# Shaping a nanobody against dihydroneopterin triphosphate diphosphatase

The site on this betaproteobacterial dihydroneopterin triphosphate diphosphatase is a largely helical surface where prolines and a phenylalanine lie among acidic and basic side chains. A binder has to cover the nonpolar parts without stranding the neighbouring charges. All structures and binding outcomes here are computed, not measured.

Target sequence: MPTNSTQDVTNTADCNAQTRPAKPYKIPRSAMIVIYNETLEVLLIERADRPGYWQSVTGSQDEGESLLDTATREVMEETGIDVRQHVLTDWQTENVYEIYPIWRYRYAPGVTHNTEHVFGLKVRGRVPVILSAREHLQHVWLPLEKAAPLCFSPTNRDAIFSLPERNQ

Starting nanobody: EVQLVESGGGLVQAGGSLRLSCAASGSSFPIKVMGWYRQAPGKQRVVVASIFSDGSLYYSNSVKGRFTISRDNAKNTVYLQMNSLKPEDTAVYYCWLLTMSLNSYWGQGTQVTVSS

Numbering runs sequentially along each chain, not by an antibody scheme. Mutations are always in the binder, and each trial is compared with the parent sequence, the best design up to that point.

## S56→R + S104→N

The predicted verdict on S56→R + S104→N is strongly detrimental. In the parent, S56 in CDR2 grazes target R157, and S104 in CDR3 grazes target E145 and K146. The variant cannot be placed reliably. An arginine beside R157 may be repelled, though either mutation could be responsible.

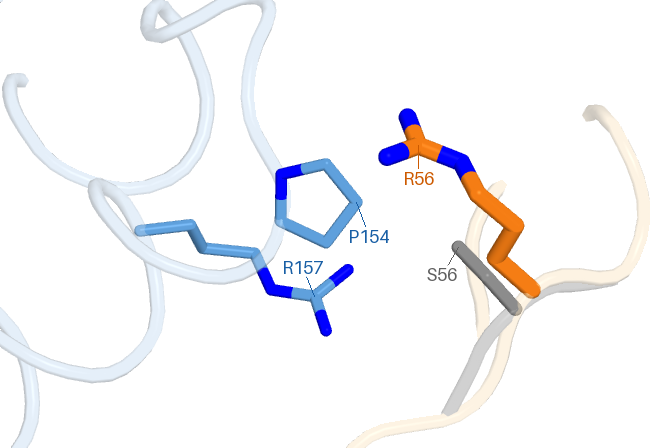
S56→R near target P154 and R157, with the old side chain in gray, the new one in orange and target residues in blue. Dashes in these pictures mark polar contacts in a single prediction; the text counts only contacts that most of the models share.

## S50→E + L102→Y

Were the binder to take on S50→E + L102→Y, the predicted result would be a large loss of binding. S50 in CDR2 lies at the edge of target F161, while L102 in CDR3 touches target L150 and makes a backbone hydrogen bond with target K146. No dependable pose emerges, perhaps because glutamate brings charge against a nonpolar ring.

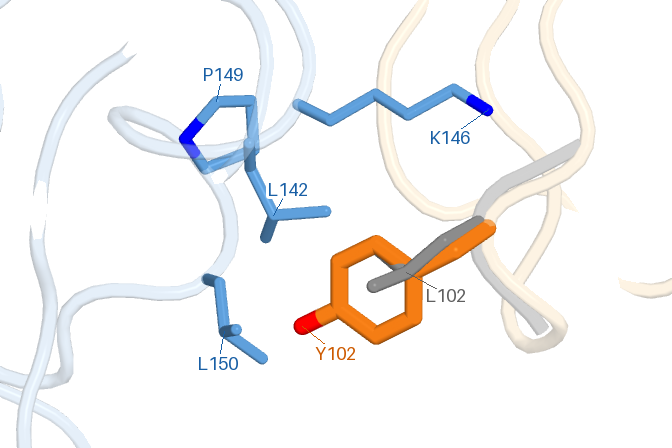
L102→Y laid onto the parent's pose, with target L142, K146, P149 and L150.

## Y58→D + L102→I

In this binder, Y58→D + L102→I sharply reduces predicted binding. Y58 in CDR2 rests against target D158 and F161. The variant's placement is uncertain, but aspartate would remove the ring and set one acid beside another. Isoleucine also moves the side-chain branch closer to the backbone that bonds to target K146.

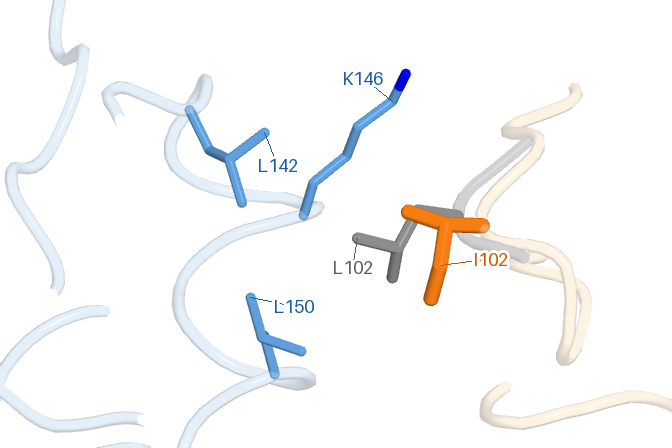
L102→I laid onto the parent's pose, with target L142, K146 and L150.

## S50→F + L98→F

For S50→F + L98→F, the model expects binding to fall steeply. L98 in CDR3 sits against target K146 and P149, and S50 only brushes target F161. The added rings may crowd the interface, although no reliable pose is available to show this.

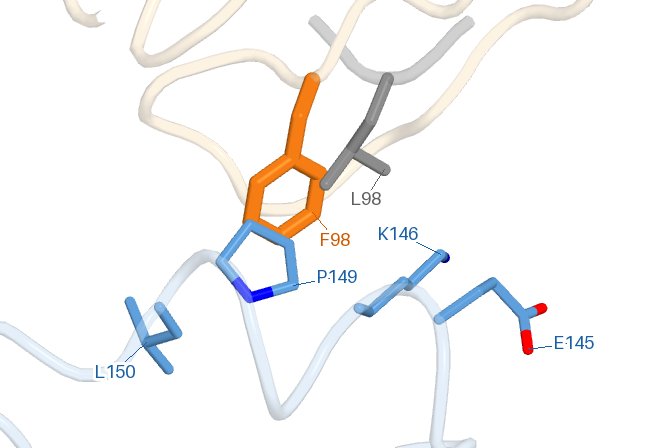
L98→F with target E145, K146, P149 and L150.

## K32→R + S56→Y

The K32→R + S56→Y variant is judged beneficial to predicted binding. In CDR1, R32 keeps the lysine's contact with target P149. Where serine hardly reached target R157, Y56 lies against P154 and R157 and hydrogen-bonds to D158.

Tyrosine suits such a mixed patch: its ring can cover proline and the arginine stalk while its hydroxyl meets the acid. This is the likelier source of the gain, though neither mutation is tested alone. Both enter the parent sequence.

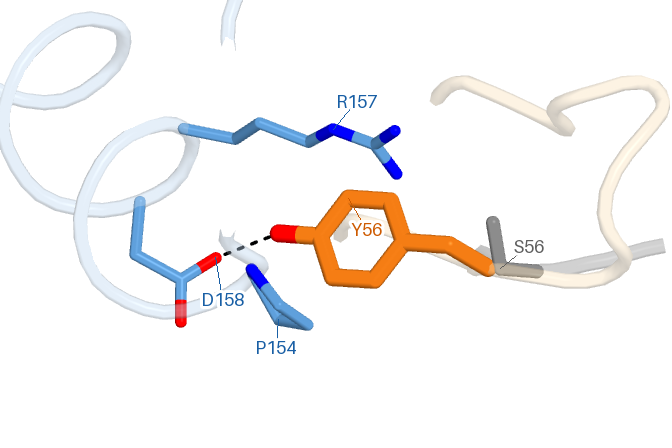
S56→Y with target P154, R157 and D158.

## Y56→D + L98→E

Adopting Y56→D + L98→E would bring a large predicted loss of binding. The acids might seem to complement target R157 and K146, yet no trustworthy pose results. Both replace side chains that cover prolines, and the new charges would lie near target D158 and E145, which may outweigh any attraction.

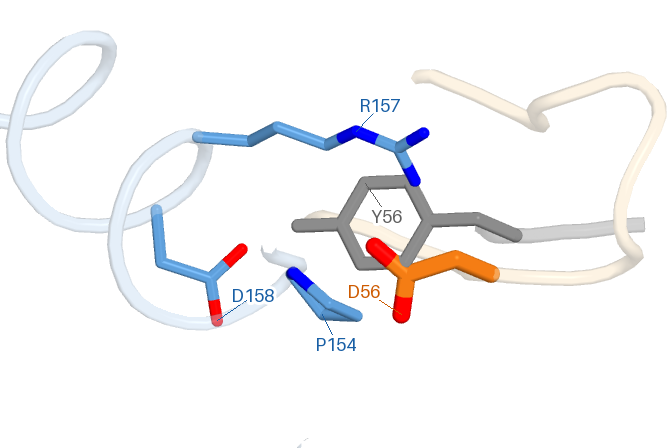
Y56→D with target P154, R157 and D158.

## F52→L + S104→L

Here, F52→L + S104→L greatly boosts predicted binding. L52 in CDR2 keeps the phenylalanine's contacts with target P149, R157 and F161. L104 settles against target E145, which serine only skimmed, plausibly covering the nonpolar stem of the glutamate.

Elsewhere, the binder's framework Y37 gains a hydrogen bond to target E145, V46 reaches target E165, and S50 closes onto target F161. Binder W96 and L98 leave target P149, and W106 leaves target E145. The interface appears to reseat slightly, so the credit belongs to the pair. Both mutations are carried forward.

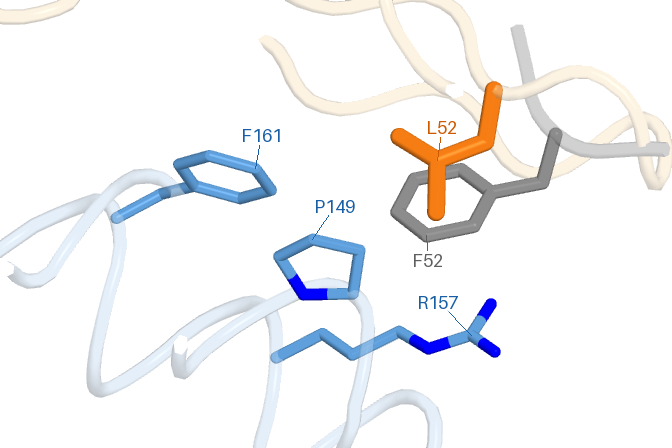
F52→L with target P149, R157 and F161.

## S50→I + D54→Y

With S50→I + D54→Y, binding is expected to drop substantially. D54 in CDR2 forms a salt bridge with target R157, whereas Y54 finds no lasting partner. I50 still touches target F161 and Y58 gains target S162, but L52 loses target P149, R157 and F161. The missing charge pair, the extra bulk at position 50, or both may unseat the loop.

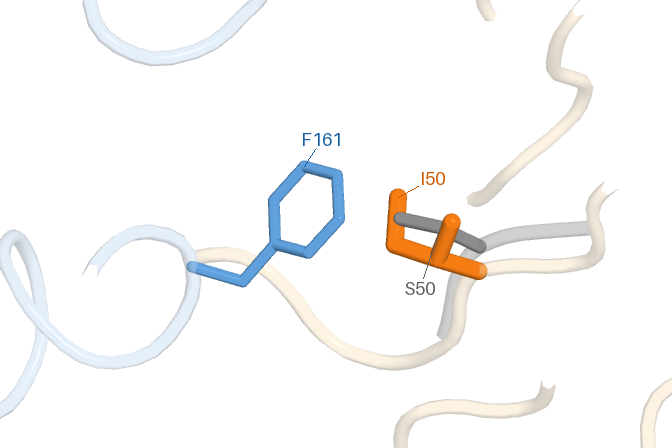
S50→I beside target F161.

## Y56→W + Y58→L

The computed verdict on Y56→W + Y58→L is highly unfavorable. In the current parent, Y56 touches target P154, R157 and F161 and hydrogen-bonds to both the side chain and backbone of D158. Tryptophan lacks its hydroxyl, and leucine lacks the flat face that Y58 offers target D158 and F161. The variant has no reliable pose, suggesting that hydrophobicity alone is insufficient.

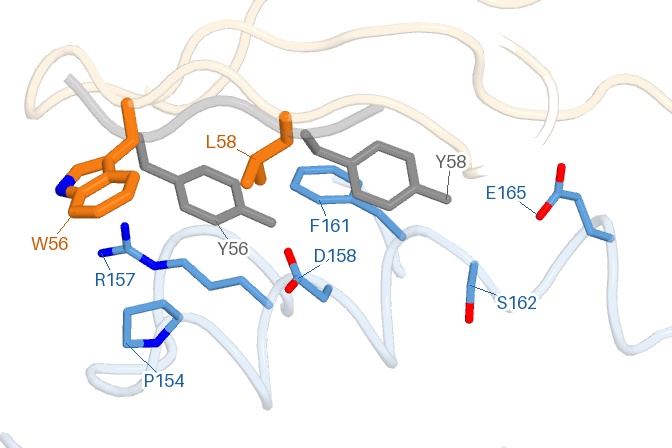
Y56→W and Y58→L laid onto the parent's pose, with target P154, R157, D158, F161, S162 and E165.

## S50→L + L52→Y

If the binder took on S50→L + L52→Y, it would be predicted to lose much of its binding. S50 and L52 both meet target F161, and enlarging them together leaves the pose unresolved. Crowding is plausible. The start tolerates phenylalanine at position 52, so a ring alone is unlikely to explain the result.

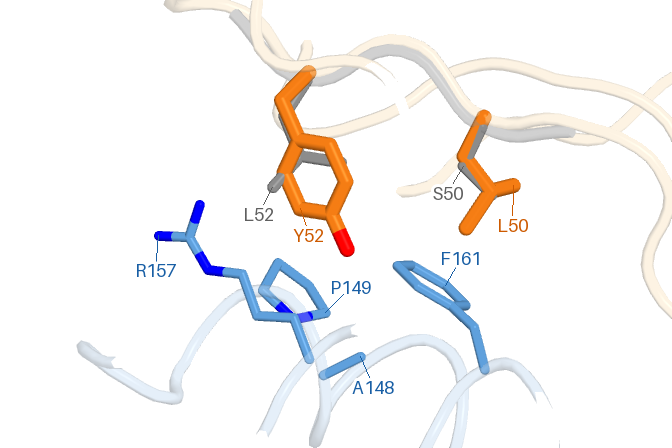
S50→L and L52→Y laid onto the parent's pose, with target A148, P149, R157 and F161.

## Y56→F + Y58→S

In this nanobody, Y56→F + Y58→S severely reduces modelled binding. The binder moves to a different pose, with F56 against target Y53, Y100 and F152, and S58 touching target P154 and hydrogen-bonding to the F152 backbone. Removing the hydroxyl at 56 and the ring at 58 probably releases the hold on target D158 and F161, and the new contacts do not compensate.

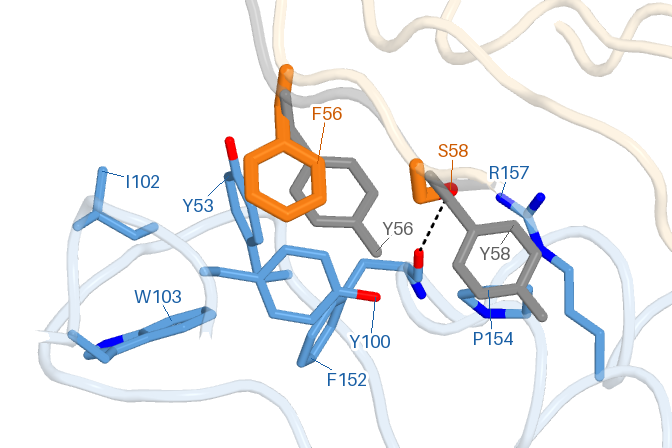
Y56→F and Y58→S, with the old binder laid onto the new pose near target Y53, Y100, I102, W103, F152, P154 and R157.

## Y58→N + L104→S

For Y58→N + L104→S, the model expects a steep fall in binding. Asparagine is too small to cover target D158 and F161 as tyrosine does, and restoring serine presumably gives up the leucine's contact with target E145. The complex cannot be modelled with confidence, and the two effects cannot be separated.

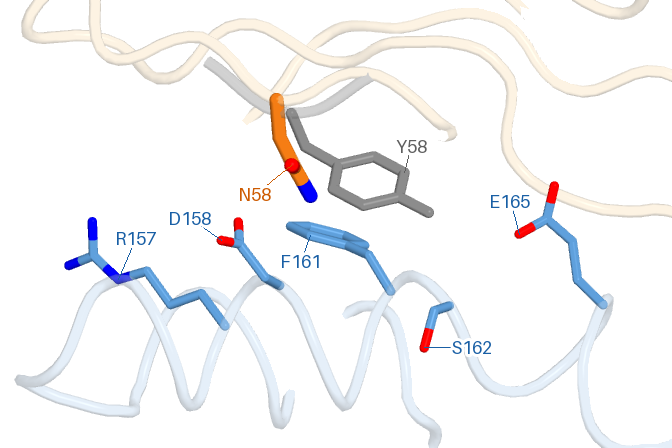
Y58→N laid onto the parent's pose, with target R157, D158, F161, S162 and E165.

## Y56→R + L98→Y

The Y56→R + L98→Y variant comes out as strongly detrimental to predicted binding. Arginine could in principle pair with target D158, but it sacrifices the ring and brings positive charge beside target R157. Tyrosine may be too bulky where L98 meets target K146. With no settled pose, both explanations are tentative.

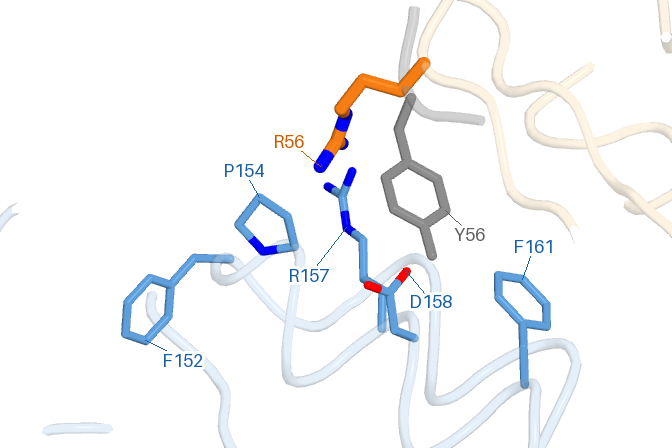
Y56→R laid onto the parent's pose, with target F152, P154, R157, D158 and F161.

## D54→N + L102→I

Taking on D54→N + L102→I would mean a large loss of computed binding. N54 has nearly the shape of aspartate but no charge, and the salt bridge to target R157 disappears with nothing stable in its place. I102 keeps the backbone hydrogen bond to target K146 and also rests against that residue. Binder R32 loses target P149, and L52 loses target F161. The contacts point to the missing charge, although isoleucine may contribute.

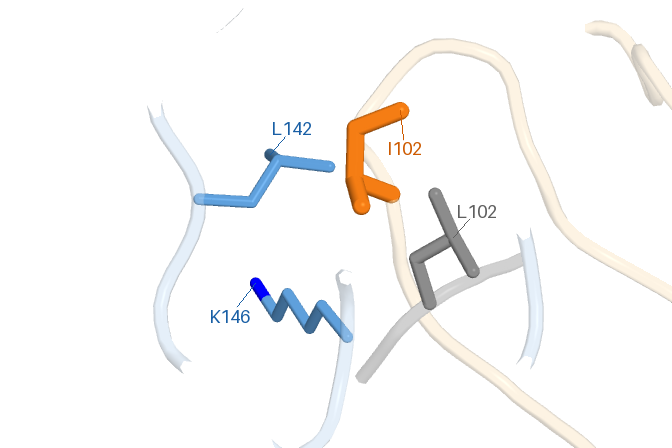
L102→I with target L142 and K146.

## S50→P + L104→F

In this binder, S50→P + L104→F reduces predicted binding. P50 still touches target F161, and F104 still touches target E145. L98 regains target P149, but V46 loses target E165 and L52 loses target F161. Proline's constrained backbone or the larger ring may shift the fit; the contacts do not say which.

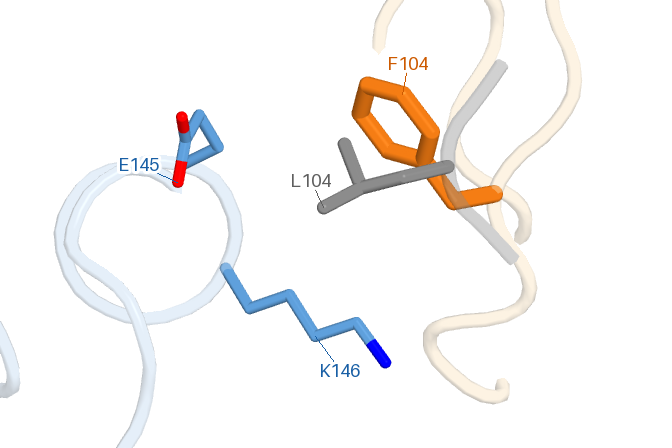
L104→F with target E145 and K146.

## What this target wants from a binder

The best design carries K32→R + F52→L + S56→Y + S104→L. It is predicted to bind far better than the start, with a confidently modelled interface.

Final sequence: EVQLVESGGGLVQAGGSLRLSCAASGSSFPIRVMGWYRQAPGKQRVVVASILSDGYLYYSNSVKGRFTISRDNAKNTVYLQMNSLKPEDTAVYYCWLLTMSLNLYWGQGTQVTVSS

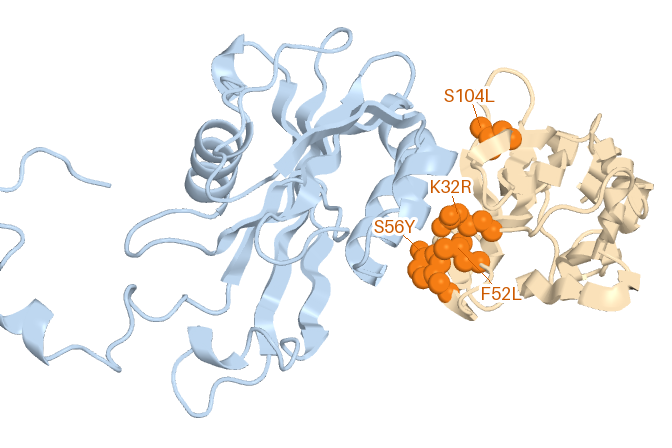
The final complex, with the target in pale blue, the binder in pale orange and side chains that differ from the start as orange spheres.

The predictions favor a CDR2 fitted closely around target R157, D158 and F161. That means an acid at 54 for the salt bridge, tyrosine at 56 for both ring contact and hydrogen bonding, tyrosine at 58 over F161, and leucine at 52 beside a small serine at 50.

In CDR3, they favor leucines at 98 and 104 against target K146 and E145, with the L102 backbone bonded to K146. Binder R32 and V33 cover target P149, and W96 touches target E145 and F161. The framework also takes part: Y37 bonds to target E145, Q44 bonds to target Q168, V46 meets target P164 and E165, and V47 meets target F161.

The predictions disfavor replacing serine at 50, neutralizing 54, swapping either CDR2 tyrosine, and putting rings or charge at 98. Because every trial pairs mutations, these are patterns across variants, and no single substitution's effect is established.